The target is an SCP domain-containing protein from Halalkalibacillus sediminis, and the sequence shown may be just one domain of it. The site combines an exposed strand with neighbouring helices and loops, and the binder is a 116-residue nanobody.

Target: MSKDFSDYVVNENYTHVGVGYEEGGEYGHYWTVYFIEHQPEENIQSFEKEVFHLVNERREEHGLEPLKYDFELANVAREKSRDMRDSEYFAHESPNYGPPHEMINQFDIPNSGSAENIAAGQRTPEEVMEGWMNSDGHRANILHEDLTHIGVGYTQGGPYRTYWTQMFVRR

Starting nanobody: EVQLVESGGGLVQAGGSLRLSCAASGSFSSDATMGWYRQAPGKQRVVVASITSGGTTNYSNSVKGRFTISRDNAKNTVYLQMNSLKPEDTAVYYCWLLAGPTIFYWGQGTQVTVSS

Modelled complex:
Amino acid sequence: MSKDFSDYVVNENYTHVGVGYEEGGEYGHYWTVYFIEHQPEENIQSFEKEVFHLVNERREEHGLEPLKYDFELANVAREKSRDMRDSEYFAHESPNYGPPHEMINQFDIPNSGSAENIAAGQRTPEEVMEGWMNSDGHRANILHEDLTHIGVGYTQGGPYRTYWTQMFVRR
Amino acid sequence: EVQLVESGGGLVQAGGSLRLSCAASGSFSSDATMGWYRQAPGKQRVVVASITSGGTTNYSNSVKGRFTISRDNAKNTVYLQMNSLKPEDTAVYYCWLLAGPTIFYWGQGTQVTVSS
């Protein structure tokens, strides 16, 4: 098993979005996140993880505590990206789930506050983070001192070819 | 940092009235929208009412005509006057604040119980 999955074993929040690969001492790798993961799914989770890493780099540069990753919130963020792709809209308010705070609550994510950033069309985590950090409103969410957890959702397809969602909560 | 503190809940007989208050503190935009949600036992949180900084109000159909939302911008306080209360109004009432395009806060809630 690759070292990329050690975070999942340590964090109980990983149980539902986890990968189907068990640890072994052997090699030959793989890249891999299995059970039903395919290389496109591995790329999706890799991009989501890199966005999370980049967020915490920017927070550290600004003297802020790192956000904790919440995999259930990431499932909601991924659903938002898929919703925008599949229902062909680009807006915080979903025709299926309503505004971000209502969507987050519908999925029973504990919080006393929330925020959302979305993007479409960017090809890499670095491109999307640059875009968000160059926007006052998006940057304010990333650097908000009241927020404690983040989940990231990325998907491919649809009119803009990529969709990205960051969801944040105060817990 | 942003804190919302609700008060005014309690037990009241059907047909009675209660006034809820919610004081907001901390750093947030003066044009924030404030409002109330409620959550009855075993149900999802639902909108009750909202009010913009300019005084524009919205109400759910279930409370329109019975509840009145108002705010004091100088005190960052929102009020909910609840008249003609019914047992189905029994819920935890949460104050909320929309501080930016997507930044949203909730209070801890105050219990309202309407006995028949």

Numbering runs sequentially along each chain, not by an antibody scheme. Structures and effects alike are computed, not measured: each outcome rests on how a predicted interface is rated.

At the start, the binder's CDR3 lies along the target strand, with binder Phe104 and Trp106 pairing backbone to backbone with target Ser114 and Ser112. Binder framework residue Tyr37 hydrogen-bonds to helical target residues His101 and Glu102. Each step is compared with the reference, the best design so far.

The binder bearing p.Thr102Ile and p.Tyr105Thr, both in CDR3, is predicted to stick far worse than the starting reference. Binder Thr102 rests against target His92, Ala115 and Glu116, hydrogen-bonding to Asn141 and the Glu116 backbone. Binder Tyr105 lies against target Asp146 and Arg170 and hydrogen-bonds to His144 and Asp146. Isoleucine lacks the hydroxyl and threonine the ring's reach, so either could be responsible. No reliable pose emerges.

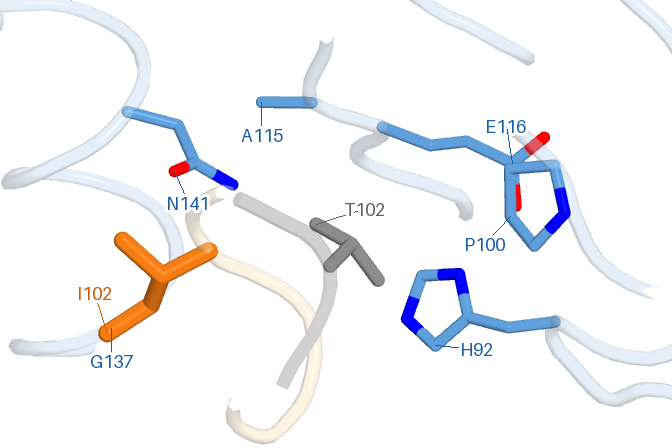
Binder p.Thr102Ile near target His92, Glu116 and Asn141, with the old side chain gray, the new one orange and target residues blue. Here and below, any dashes link polar atoms that lie close in one sampled model; only those that persist from model to model count as bonds in the text.

Following p.Thr102Ser and p.Tyr105Ile, the modelled complex shows severely impaired binding and no settled arrangement. Serine keeps the hydroxyl but gives up a methyl group, while isoleucine removes the aromatic ring. Losing that ring is common to both attempts, though neither isolates it.

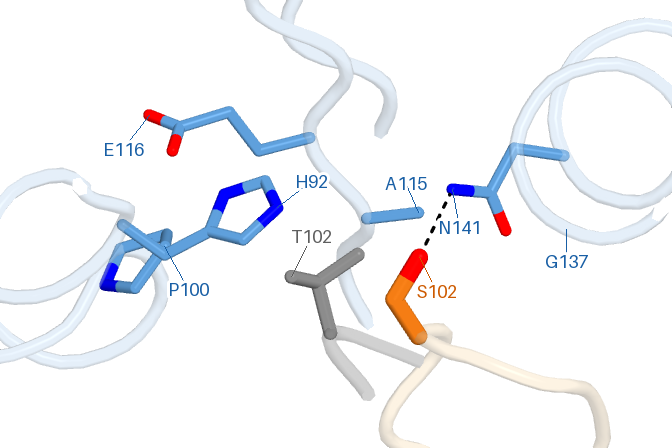
Binder p.Thr102Ser near target His92, Ala115, Glu116 and Asn141.

When you put p.Asn58Asp into CDR2, predicted affinity falls. Binder Asn58 has no persistent contact with the target, and the variant cannot be placed confidently. The substitution adds a negative charge, but the contacts do not explain the loss.

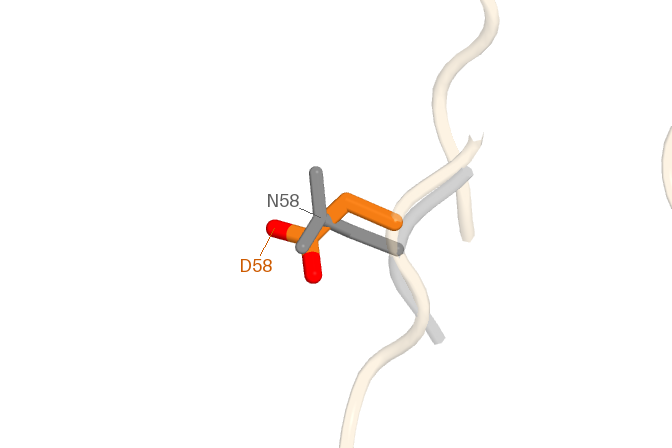
Binder p.Asn58Asp, with no target residue close enough to draw.

Computed scoring of p.Thr102Asp with p.Ile103Leu places the pair far below the reference. Binder Ile103 sits against target Ala115 and His144, and leucine rearranges the same bulk. Aspartate brings a negative charge near target Glu116, plausibly a poor match, but without a dependable pose the blame is uncertain.

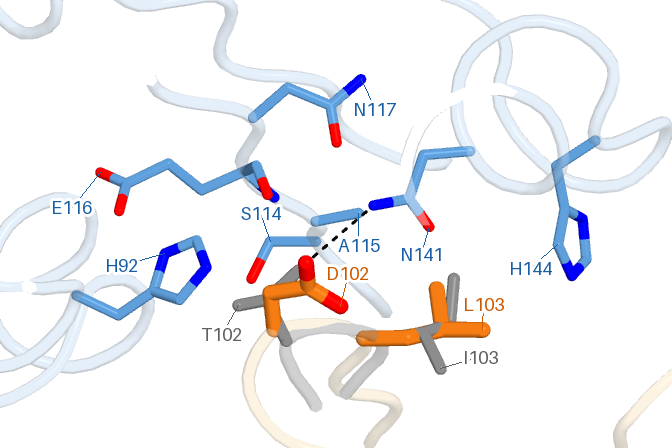
Binder p.Thr102Asp and p.Ile103Leu near target His92, Ala115, Glu116 and His144.

Probably, on the model's evidence, p.Pro101Asn with p.Ile103Leu leaves the binder holding the target far more tightly. Neither proline nor asparagine at CDR3 position 101 makes steady contact, and Leu103 keeps target His144 while leaving Ala115. Elsewhere, binder Glu1 gains a salt bridge to target Arg170 and binder Trp106 meets target His101, while binder Tyr105 loses its bond to target His144. Removing proline may let the loop settle better, though the credit cannot be divided. Leucine is evidently acceptable here, casting suspicion on the earlier aspartate. This design becomes the reference.

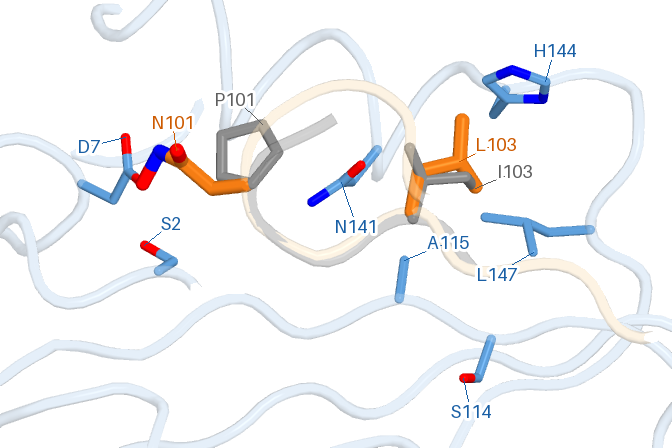
Binder p.Pro101Asn and p.Ile103Leu near target Ala115, Asn141, His144 and Leu147.

The binder bearing p.Leu103Glu and p.Tyr105Phe is expected to stick far worse than this reference. Glutamate puts a charge where leucine lay against target His144, and phenylalanine removes the hydroxyl that bonded to target Asp146. The pose becomes uncertain, and this step alone cannot separate the two effects.

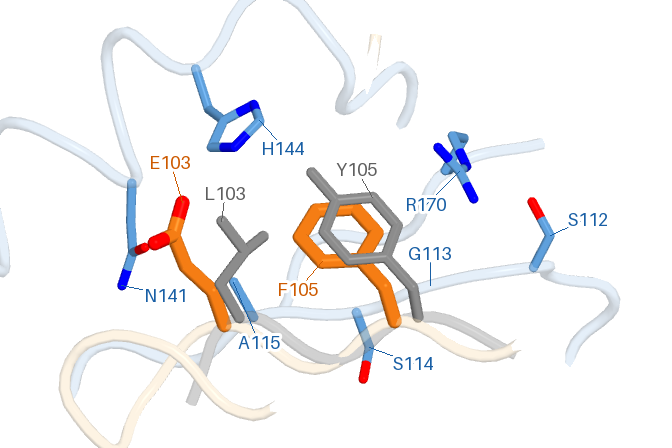
Binder p.Leu103Glu and p.Tyr105Phe near target Ala115, His144 and Arg170.

Following p.Leu103Val alone, the complex shows sharply impaired binding in the prediction, with no trustworthy pose. Valine is still hydrophobic, but it is shorter than leucine or isoleucine and may not reach target His144 well.

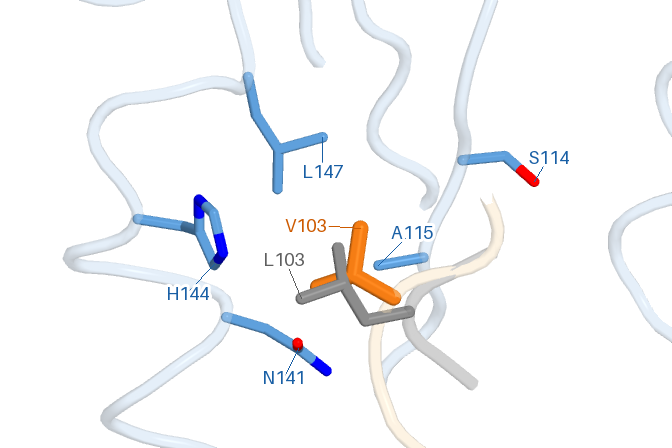
Binder p.Leu103Val near target Ala115, His144 and Leu147.

When you put p.Phe104Glu into CDR3, computed affinity falls. Like phenylalanine, glutamate lies against target His101 and pairs its backbone with Ser114, and it adds a hydrogen bond to His101. Binder Asn101 and Leu103 pick up target Asn141 and Ala115 respectively, but binder Thr102 loses packing against target Glu116, and binder Trp106 against target Asn105. Perhaps the new bond does not repay the cost of partly burying a charge.

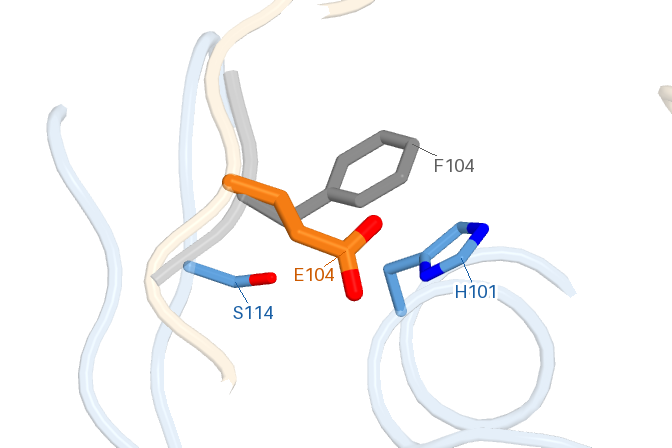
Binder p.Phe104Glu beside target His101 and Ser114.

Scoring of p.Leu103Pro places its predicted binding far below the reference. Leucine's contact with target His144 gives way to an unresolved pose. Proline is short and constrains the backbone, which could disturb the strand pairing immediately next door.

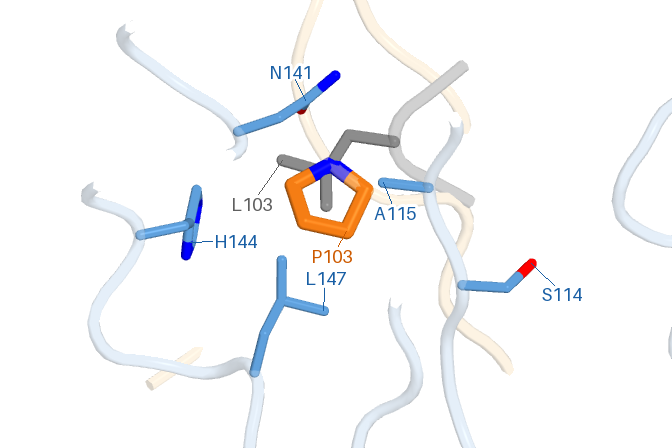
Binder p.Leu103Pro near target Ser114, Ala115 and His144.

Probably, p.Leu98Gln with p.Gly100Ala leaves the modelled binder gripping more tightly. Neither CDR3 position touches the target consistently, before or after, and the only contact change is that binder Trp106 leaves target Asn105. The contacts do not account for the gain, which might come from the loop's own shape, since alanine is less flexible than glycine. Both substitutions enter the reference.

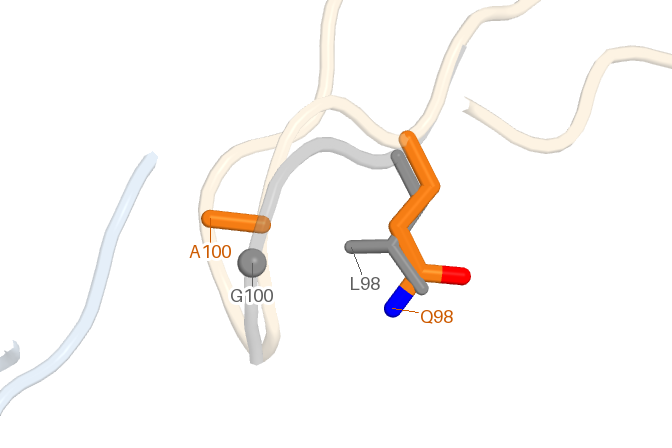
Binder p.Leu98Gln and p.Gly100Ala, with no target residue near enough to show.

The binder bearing p.Asn101Tyr and p.Leu103His is predicted to stick far worse than the reference. Tyrosine presses against target His92, which asparagine only grazed, and histidine contacts target Ala115 as well as His144. Binder Trp106 gains contacts with target Asn111 and Gly113, but binder Thr102 loses its hydrogen bond to target Asn141. The two rings may shift the loop unfavourably, and extra contacts need not mean a better fit.

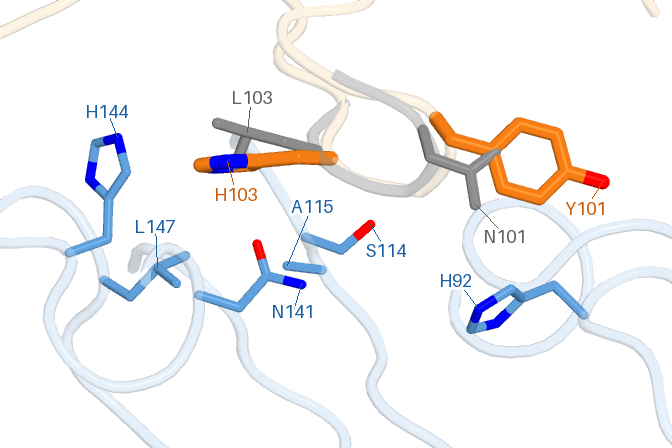
Binder p.Asn101Tyr and p.Leu103His near target His92, Ala115 and His144.

Following p.Phe104Asn, the complex shows improved predicted binding. Asparagine keeps both the contact with target His101 and the backbone pairing, and its amide adds hydrogen bonds to the side chain and backbone of target Ser114. Binder Trp96 now meets target His101 and binder Asn101 reaches target Gly137 and Asn141, although binder Thr102 gives up its Asn141 bond and Glu116 packing. A compact, neutral polar group seems to suit this strand better than a ring or a charge. The substitution joins the reference.

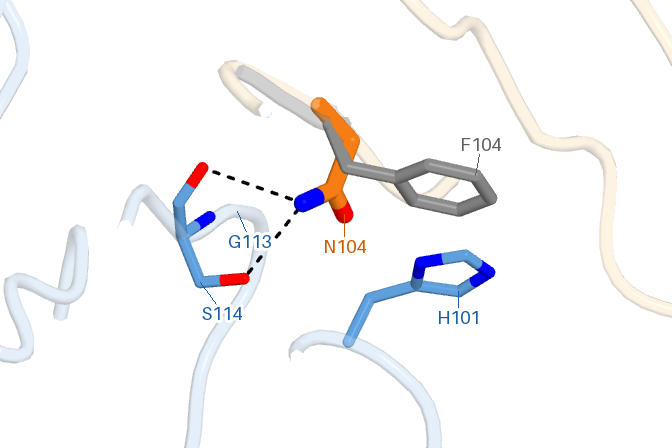
Binder p.Phe104Asn beside target His101, Gly113 and Ser114.

When you put p.Tyr105Phe into the binder by itself, predicted affinity holds, and the reference stays. The hydrogen bond from this side chain to target Asp146 goes, but the ring still lies against Asp146 and Arg170, and the backbone of binder Val2 picks up Asp146. The hydroxyl looks dispensable here, suggesting that glutamate at 103 was the main problem in the earlier pairing.

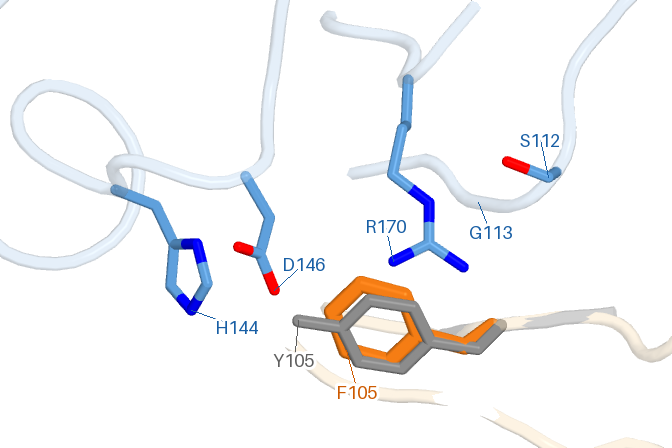
Binder p.Tyr105Phe near target His144, Asp146 and Arg170.

Computed scoring of p.Asn104Leu with p.Tyr105Asn places them far below the reference, with no convincing pose. Leucine cannot make side-chain hydrogen bonds to target Ser114, and asparagine removes the ring from target Asp146 and Arg170. Since nonpolar phenylalanine was workable at 104, the missing ring at 105 is the likelier cause, though it is not isolated.

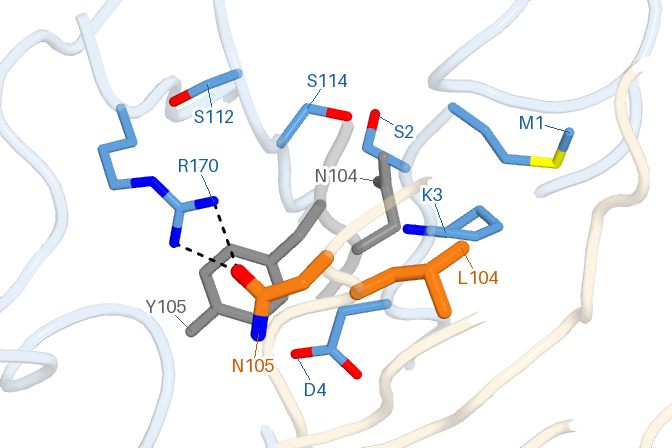
Binder p.Asn104Leu and p.Tyr105Asn near target Ser112, Ser114 and Arg170.

Probably, p.Asn104Ser leaves the binder attached about as tightly in the model, so the reference stands. Serine retains the contact with target His101 and the backbone pairing, but not the amide's bonds to Ser114. Binder Asn101 leaves target Gly137 and Asn141, and binder Leu103 leaves target Leu147. In exchange, binder Trp96 hydrogen-bonds to target His101, binder Val2 bonds to target Asp146, and binder Thr102 regains packing on target Glu116. Being small and neutral may therefore matter more than the amide's particular bonds.

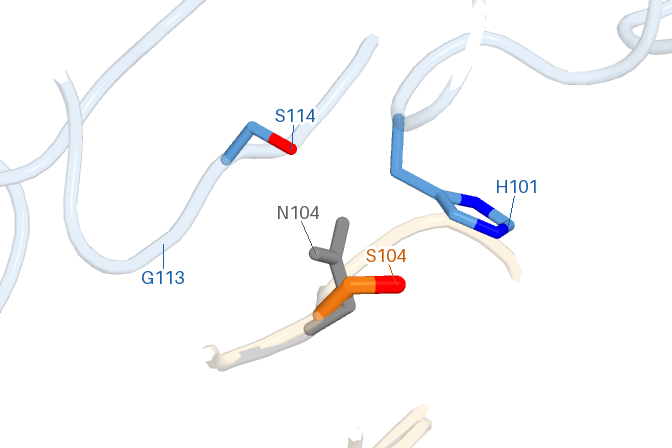
Binder p.Asn104Ser beside target His101, Gly113 and Ser114.

The best design carries p.Leu98Gln, p.Gly100Ala, p.Pro101Asn, p.Ile103Leu and p.Phe104Asn. It is predicted to bind far better than the start, with a confidently modelled interface.

Final nanobody: EVQLVESGGGLVQAGGSLRLSCAASGSFSSDATMGWYRQAPGKQRVVVASITSGGTTNYSNSVKGRFTISRDNAKNTVYLQMNSLKPEDTAVYYCWLQAANTLNYWGQGTQVTVSS

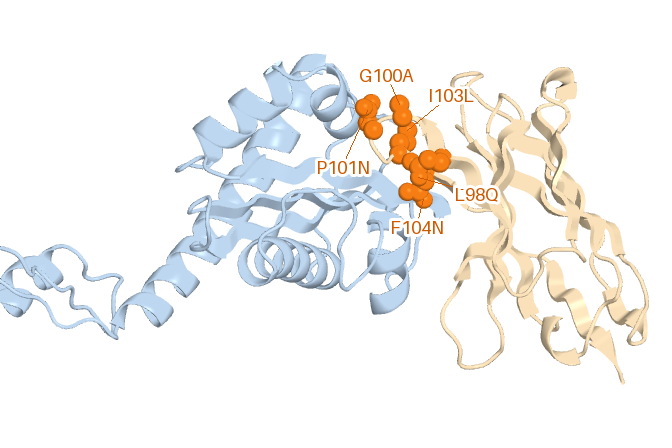
The whole final complex, with the target pale blue, the binder pale orange and side chains that differ from the start as orange spheres.

For this target, the predictions favor a binder whose residues 104 and 106 pair their backbones with target Ser114 and Ser112, while its Tyr37, Trp96 and Trp106 gather around target His101. They favor leucine at binder 103 against target Ala115, His144 and Leu147, a small neutral polar side chain at 104, and an aromatic ring at 105 over target Asp146 and Arg170. Threonine is the safest choice at 102, although its replacements were only tested alongside other changes. Gln98, Ala100 and Asn101 are worth keeping, with their individual contributions unresolved. The predictions argue against valine or proline at 103, glutamate at 104 and aspartate at 58, and, less directly, against acidic residues at 102 or 103, rings at both 101 and 103, and losing the ring at 105.